User: The target is phosphopantetheine adenylyltransferase from Bdellovibrionales.

Target sequence: MKTLVYAGSFDPITLGHLDIIKRASNLCDKLIVVVFNSQNKKYQFTTEQRLDFLKKSTENIKNIETDSSQLLLADYMNNNGHFCLVRGLRGAESIDLEESMFVTNKTLSDSLESIFLFASPKYRHISSSLVKELAPYPADLKNFVPLCVAEFLKK

Starting nanobody, numbered sequentially along the chain: EVQLVESGGGLVEAGGSLRLSCVASGLTRYIESMAWFRQVPGQEREFVSHIRWESGSTYYADSVKGRFTISRDNAKNAMYLQMNELKPDDTAVYYCAASYSYSDRFYLEEKYKFWGQGTQVTVSS

Here is the predicted structure of the unmutated complex.
Amino acid sequence: MKTLVYAGSFDPITLGHLDIIKRASNLCDKLIVVVFNSQNKKYQFTTEQRLDFLKKSTENIKNIETDSSQLLLADYMNNNGHFCLVRGLRGAESIDLEESMFVTNKTLSDSLESIFLFASPKYRHISSSLVKELAPYPADLKNFVPLCVAEFLKK
Amino acid sequence: EVQLVESGGGLVEAGGSLRLSCVASGLTRYIESMAWFRQVPGQEREFVSHIRWESGSTYYADSVKGRFTISRDNAKNAMYLQMNELKPDDTAVYYCAASYSYSDRFYLEEKYKFWGQGTQVTVSS
């Protein structure tokens, strides 16, 4: 059984995240999508809201599980017997950050591996930060986020 | 490591009530969720109820919904199960469980790393 882990804040989940989830789910028997909560970060949405968005956005994908954790990512992986991470790459400017995270995770647990998927060109410009910037305005965000998120933000 | 200690079990007549308690100690600050499971000898453990530790959001097995109430007290690191309208079918050993994560599969016993020793609940007909 091959298990992949896709971890992030998902605050909120975007169509870019969903694209990676769908593609990664085809590369494994089980994809675990984990909402991580850093003790040093403040989030727009509660963990429960972010998990609910994830569940609704992925309900048609059979091999998805969702989870959340406050543990360091390497500790979460070790505690659950998981060794393979999936990450998305949106462009050249994100490569340095992702490489630094990879080296850090590998140093903390030598058995960890990371697989990187380039964002599809259609979604490369989309980020949770962009969505949060646009949400206060009366724009329809259906082209940026899953429907459940777009409907929540219309309120 | 987390240690869990249940209490509050006992013998009660059908239709009666009991309140179970579970106190957590040790490295408790990373607990994301806690649950109650129960087991009749010779059967697998059965999910009873779950609580998300931070938010207090709750879930119940269909067999206990409306009769049992799970709650927590973050200051005491304690979880409770109020069991009303008890039936003979509720007779079991009740186990407290805890996890450092919150899984959408919270009804599965393998999602919980820490377990108590169990407390017996017996409902007489």
């Amino acid at each position: 059984m091959k298990t992949l882990v896709y971890a992030g804040s998902f605050d909120p989940i975007t169509l870019g995240h969903l694209d990676i989830i769908k593609r990664a789910s085809n590369l494994c028997d089980k994809l675990i999508v984990v909402v991580f909560n850093s003790q040093n970060k403040k989030y727009q949405f509660t963990t429960e809201q972010r998990l609910d968005f994830l569940k609704k956005s992925t309900e048609n994908i059979k091999n998805i599980e969702t989870d959340s954790s406050q543990l360091l990512l390497a500790d979460y992986m070790n505690n659950n017997g998981h060794f393979c991470l999936v990450r998305g790459l949106r462009g050249a400017e994100s490569i340095d950050l992702e490489e630094s995270m990879f080296v850090t995770n590998k140093t903390l647990s030598d058995s960890l591996e990371s697989i990187f998927l380039f964002a599809s060109p259609k979604y490369r410009h989309i980020s949770s930060s962009l969505v949060k910037e646009l949400a206060p305005y009366p724009a329809d965000l259906k082209n940026f986020v899953p429907l459940c998120v777009a409907e929540f933000l219309k309120k | 490591e987390v240690q869990l200690v249940e209490s509050g079990g006992g013998l009660v007549e059908a239709g009666g009530s009991l309140r179970l308690s579970c106190v957590a100690s040790g490295l408790t600050r990373y607990i994301e969720s806690m649950a109650w499971f129960r087991q009749v000898p010779g059967q697998e453990r059965e999910f009873v109820s779950h609580i998300r530790w931070e938010s207090g959001s709750t879930y119940y097995a269909d067999s206990v919904k409306g009769r049992f109430t799970i709650s927590r007290d973050n200051a005491k690191n304690a979880m409770y199960l109020q069991m009303n309208e008890l039936k003979p079918d509720d007779t079991a050993v009740y186990y407290c469980a805890a996890s450092y994560s919150y899984s959408d599969r919270f009804y599965l016993e393998e999602k919980y790393k820490f377990w108590g020793q169990g407390t017996q609940v017996t409902v007489s007909s």

Model: Every structure and outcome here comes from computational prediction, and none is measured in an assay.

User: In the binder's CDR2, does the S57->R variant bind the target more tightly than the starting design?

Model: No, it is predicted to bind about as tightly. S57 hydrogen-bonds to the target's E48, while arginine forms a salt bridge with D52 on the same helix. The binder's R52 shifts from target T47 to a salt bridge with E48, and its Y100 loses contact with target L71. These gains and losses may cancel. The starting design remains the incumbent.

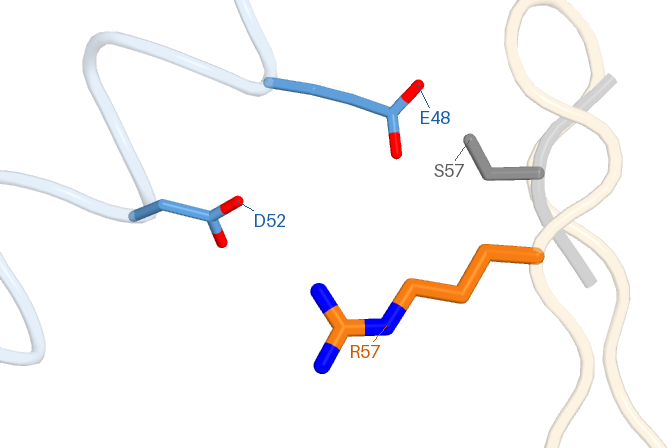
S57->R with target E48 and D52, showing the old side chain in gray, the new one in orange and target residues in blue. In every panel, a dashed line is a polar contact in that particular model; only those that persist from model to model count as bonds in the text.

User: Would R52->H, also in CDR2, disrupt binding?

Model: No, it greatly enhances predicted binding. Arginine rests against the target's T47, whereas histidine only grazes E48, so the contacts don't explain the gain. Perhaps a compact ring fits beside this helix better than a long, flexible side chain. The H52 variant becomes the incumbent.

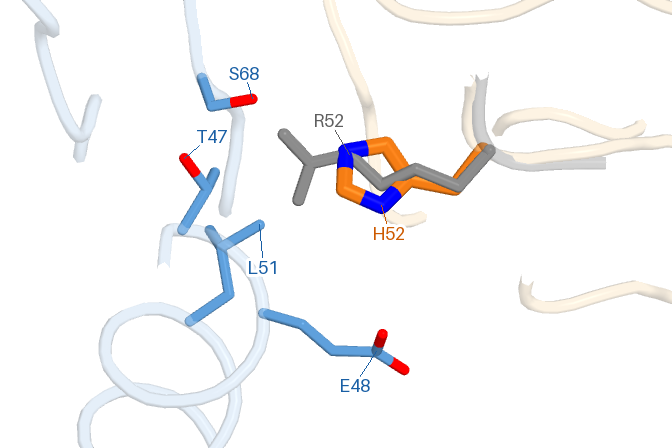
R52->H with target T47, E48, L51 and S68.

User: Suppose S57->R is introduced now, alongside H52. What happens to binding?

Model: Probably little change. Arginine replaces serine's hydrogen bond to target E48 with salt bridges to E48 and D52, and lies against E48. The charges suit each other, but the binder's K113 loses a hydrogen bond to target N79, which may offset the benefit. The incumbent keeps S57.

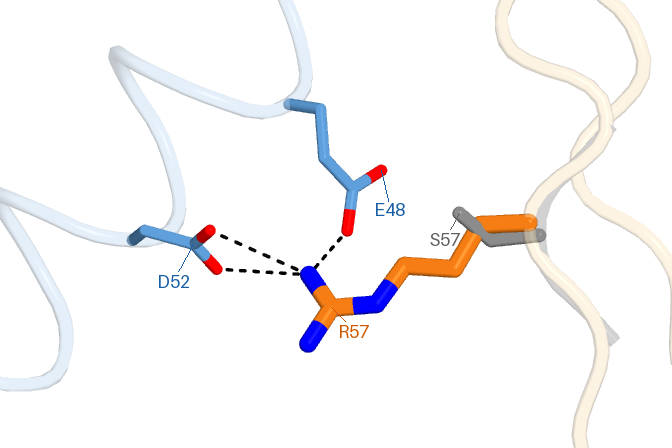
S57->R with target E48 and D52.

User: Does S55->G, in the same loop, make this a weaker binder?

Model: No, a stronger one in the prediction. Serine touches and hydrogen-bonds to target E48, which glycine hardly reaches, and the bond from binder K113 to target N79 also goes. However, the binder's H52 now settles against E48, and the backbone of its S57 gains a hydrogen bond to it. Glycine's flexibility may let the loop sit better on the helix. G55 joins H52 in the incumbent.

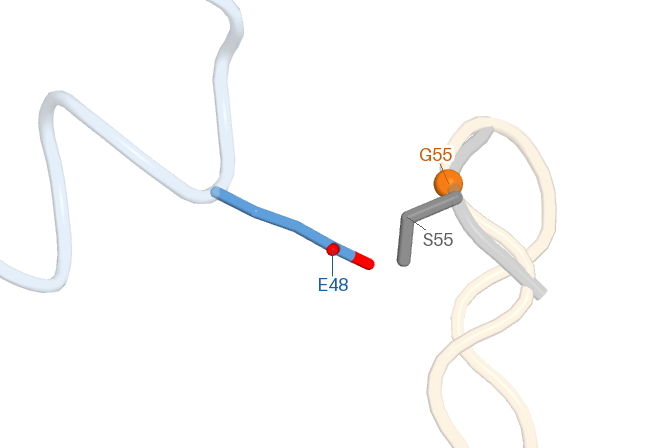
S55->G with target E48.

User: Should I expect Y30->T, in CDR1, to boost binding?

Model: No, expect a steep decline. Tyrosine lies against Q70 and L71 in a target loop. With threonine, the binder has no reliably predicted placement, so its new contacts are unknown. A short side chain probably cannot cover the surface that the aromatic ring does. Y30 stays.

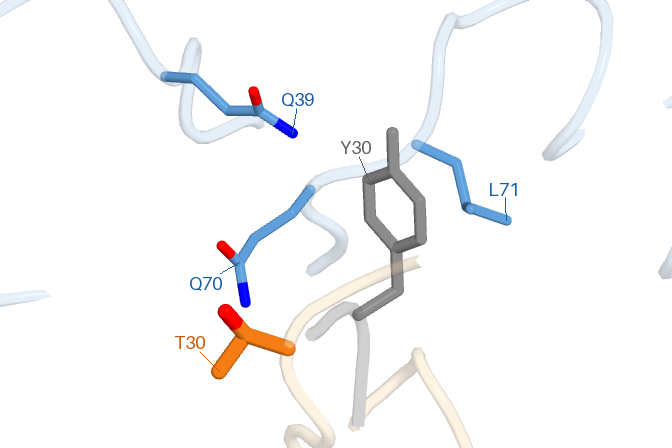
Y30->T, laid onto the earlier design's pose, with target Q39, Q70 and L71.

User: If S103->R were adopted in CDR3, would it be worth keeping?

Model: No, predicted binding falls sharply. S103 hydrogen-bonds through its backbone to the target's D67. Arginine might seem a natural partner for that aspartate, but the variant yields no dependable complex. A bulky side chain may not fit where the loop runs so close to the target strand. The incumbent keeps serine.

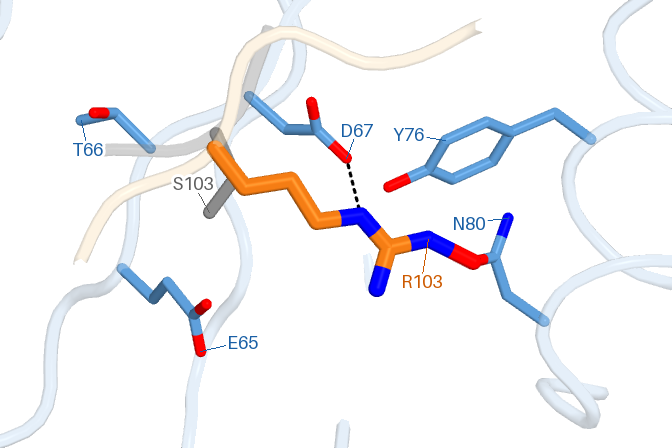
S103->R with target E65, T66, D67, Y76 and N80.

User: Does the D104->P variant, one residue along, bind more tightly than the incumbent?

Model: No, far less tightly by prediction. D104 sits against target E65 and T66 and hydrogen-bonds to T66, including a link between their backbones. Proline removes a negative charge near E65, but it lacks both a backbone NH and a polar side chain. That probably undoes the pairing, though the variant's placement is too uncertain to show it. D104 stays.

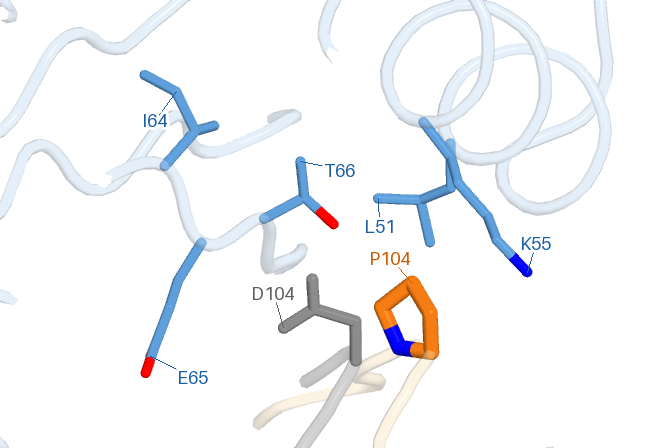
D104->P with target L51, K55, I64, E65 and T66.

User: Would I31->V, in CDR1, disrupt binding?

Model: No, predicted binding looks undisturbed. Isoleucine only brushes the target's Q70, and the slightly smaller valine makes no consistent contact. This side chain seems to contribute little to the interface, and the incumbent retains I31.

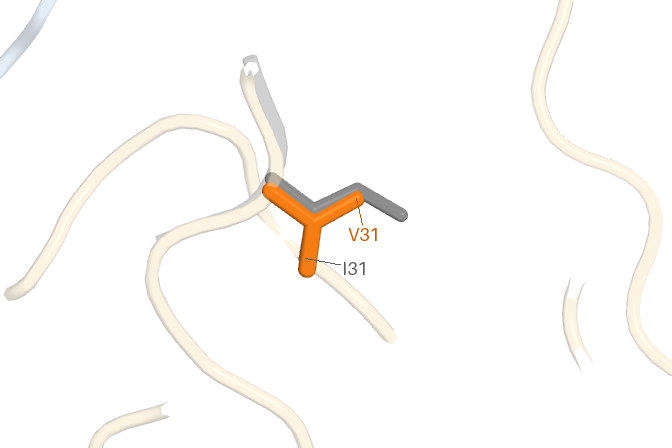
I31->V, with no target residue close enough to be drawn.

User: Suppose D104->E is introduced into CDR3. What happens to binding?

Model: It probably weakens a great deal. Glutamate keeps the charge and adds just a methylene group, yet the binder can no longer be placed with confidence. Taken with proline, this suggests that the hydrogen bonds to target T66 depend on aspartate's particular length and geometry. D104 is kept.

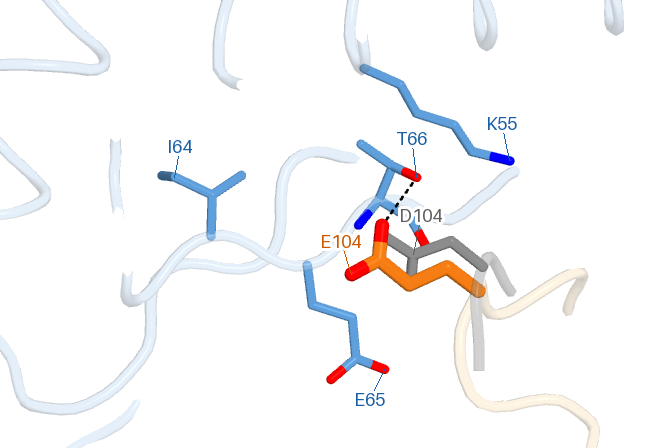
D104->E with target K55, I64, E65 and T66.

User: Does Y102->I, in CDR3, make this a weaker binder?

Model: Yes, much weaker in the prediction. Tyrosine leans on the target's L51 while its backbone hydrogen-bonds to D67 and to the backbone of S68, linking helix and strand. The isoleucine variant finds no convincing position on the target. Being hydrophobic is apparently not enough, and the ring's reach and flat shape may matter. Y102 stays.

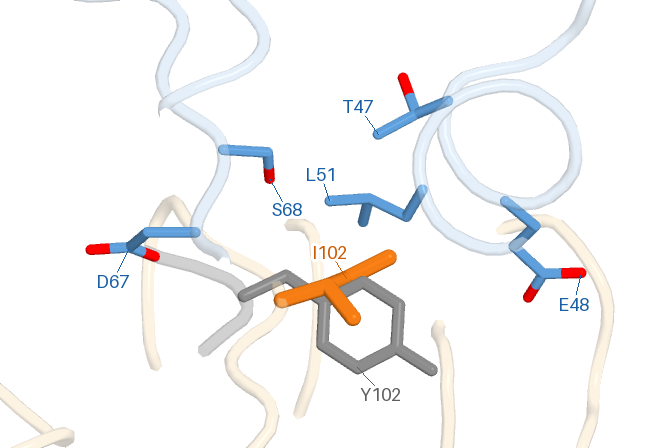
Y102->I with target T47, E48, L51, D67 and S68.

User: Should I expect Y102->D to boost binding?

Model: No, expect a large decline. Aspartate still touches target L51, and its backbone still bonds to D67 and S68, but the binder's H52 loses a hydrogen bond to target E48. A small, charged group is probably a poor cover for leucine, especially near acidic residues. As with isoleucine, the missing ring may be the main cost. Tyrosine remains.

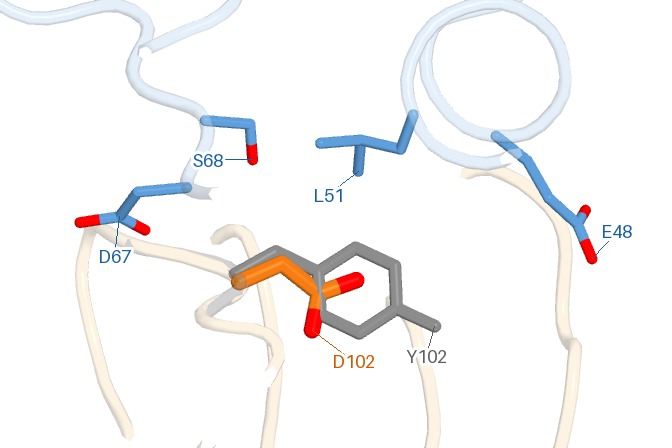
Y102->D with target E48, L51, D67 and S68.

User: If H52->Q were adopted in CDR2, would it be worth keeping?

Model: No, modelled binding declines heavily. In the incumbent, histidine nestles against target T47 and E48 and hydrogen-bonds to E48, whereas glutamine scarcely meets E48. The binder's Y102 gains a backbone hydrogen bond to target S68, but its E32 loses contact with target S69. Since arginine also fares worse here, the ring's shape seems to matter beyond polarity. H52 stays.

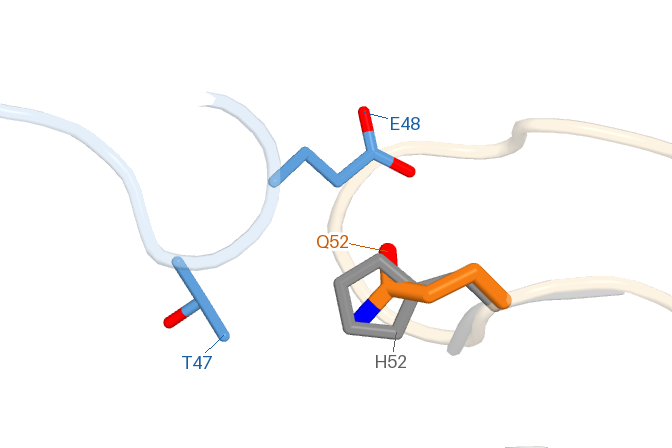
H52->Q with target T47 and E48.

User: Does the Y100->S variant, in CDR3, bind more tightly than the incumbent?

Model: No, it is predicted to bind much less tightly. Serine still touches the target's L71, as tyrosine does, but the binder's Y30 loses its contacts with target Q70 and L71. The Y100 ring may both cover the leucine and help hold CDR1 in position. It is retained.

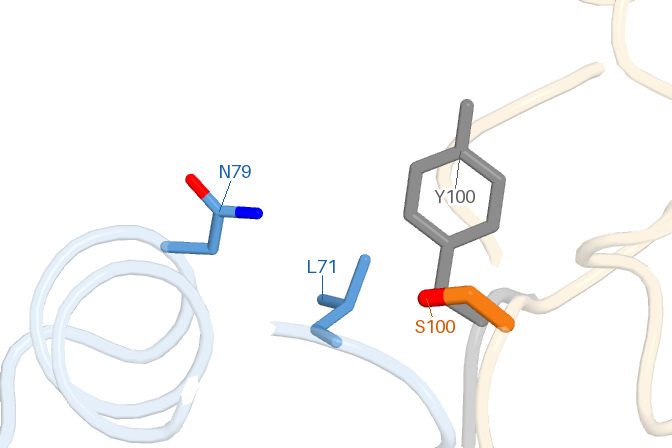
Y100->S with target L71 and N79.

User: Would S57->R disrupt binding now that CDR2 carries both H52 and G55?

Model: No, it enhances predicted binding. Arginine keeps the backbone hydrogen bond to target E48 and trades serine's side-chain bond for close contact with E48 and salt bridges to E48 and D52. The background differs from that of the third round only by G55, so glycine may position the loop to profit from these charge pairs. R57 enters the incumbent.

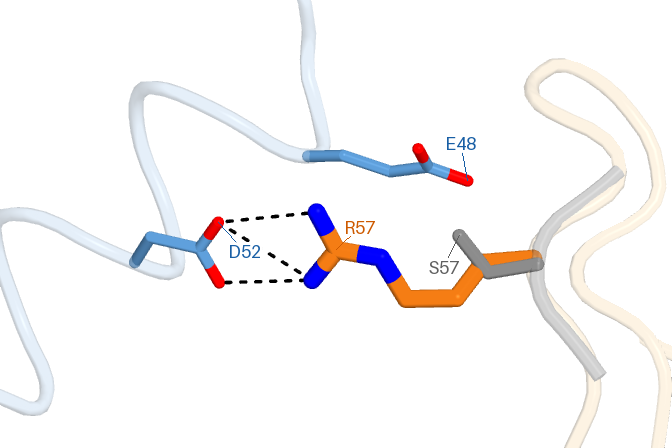
S57->R with target E48 and D52.

User: Suppose R57->K follows at that position. What happens to binding?

Model: It probably weakens considerably. Lysine keeps the backbone bond and contact with target E48, but the salt bridges to E48 and D52 disappear. The binder's E54 also loses its hydrogen bond to target T47, while its R105 gains one to the backbone of target I64. Arginine's broad guanidinium group can likely span the carboxylates in a way that lysine's amine cannot. R57 stays.

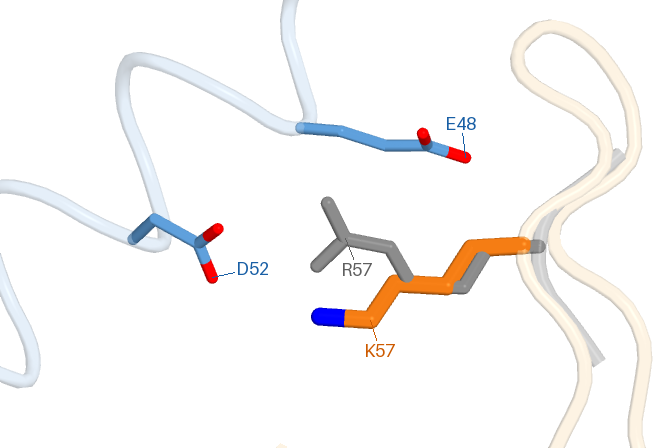
R57->K with target E48 and D52.

User: Does R105->Y, in CDR3, make this a weaker binder?

Model: Yes, it is predicted to be far weaker. Tyrosine lies against the target's E65 as arginine does, but cannot form the salt bridge. The binder's D104 also loses contact with E65, and even relief from that pairing of like charges does not compensate. A positive charge probably matters beside these acidic side chains. The incumbent keeps R105.

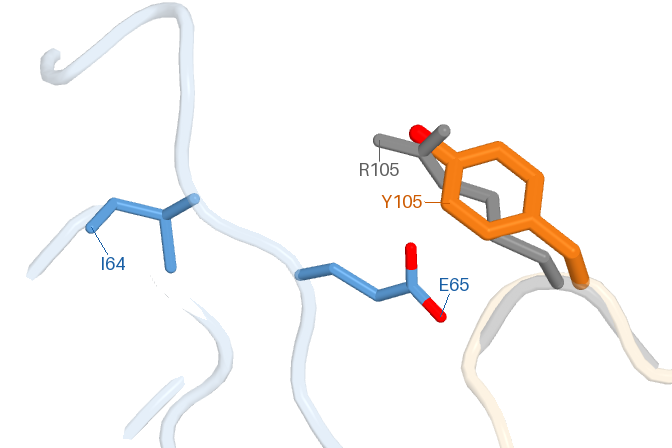
R105->Y with target I64 and E65.

User: Should I expect Y30->S, in CDR1, to boost binding?

Model: No, expect a severe decline. Serine keeps contact with target Q70 but loses L71. The binder's R29 moves against L71, and its E32 picks up target N37 and S68. Meanwhile, binder S101, Y102 and S103 all lose their hydrogen bonds to target D67. Together with threonine, this suggests that the large ring helps seat the whole binder, including CDR3. Y30 stays.

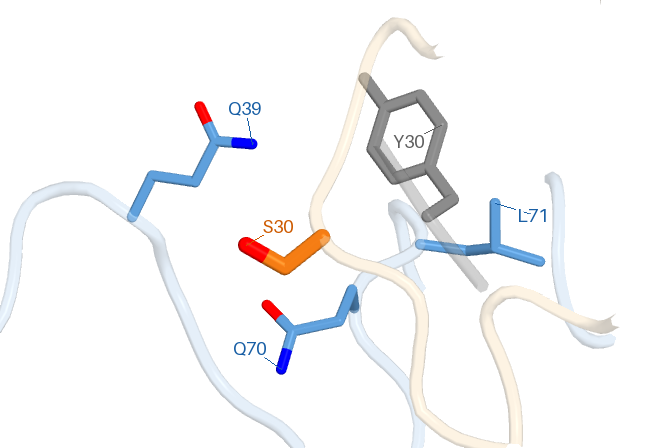
Y30->S with target Q39, Q70 and L71.

User: Which design is best overall, and what does this target want from a binder?

Model: The best carries R52->H, S55->G and S57->R, all in CDR2. It is predicted to bind far better than the starting design, with a confidently modelled interface.

Final sequence: EVQLVESGGGLVEAGGSLRLSCVASGLTRYIESMAWFRQVPGQEREFVSHIHWEGGRTYYADSVKGRFTISRDNAKNAMYLQMNELKPDDTAVYYCAASYSYSDRFYLEEKYKFWGQGTQVTVSS

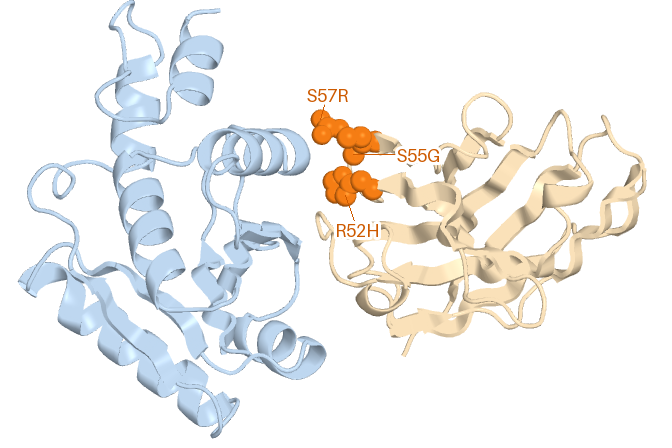
The whole final complex, with the target in pale blue, the binder in pale orange and side chains that differ from the start as orange spheres.

Along the target strand from E65 to S68, the predictions favor a closely fitted CDR3. Binder S101 and the backbones of Y102 and S103 hydrogen-bond to target D67, with a small serine preferred over arginine at 103. Binder position 104 favors aspartate for bonding to target T66, despite the nearby negative charge. Binder R105 and K111 supply positive partners for target E65.

On the target's leucines, the predictions favor aromatic rings: binder Y102 against L51, and binder Y30 and Y100 against L71. Binder position 31, by contrast, tolerates either isoleucine or valine.

At the target helix bearing T47, E48 and D52, the preferred binder residues are a compact histidine at 52, a flexible glycine at 55 and an arginine at 57 that bridges the acids. That arginine shows a predicted benefit only once glycine is present.

The changes to avoid, on these predictions, are shrinking the interface tyrosines, adding bulk or proline where CDR3 follows the strand, and removing the charge at binder position 105. Even similar side chains are poor substitutes at the closely fitted sites, including glutamate for D104, glutamine for H52 and lysine for R57.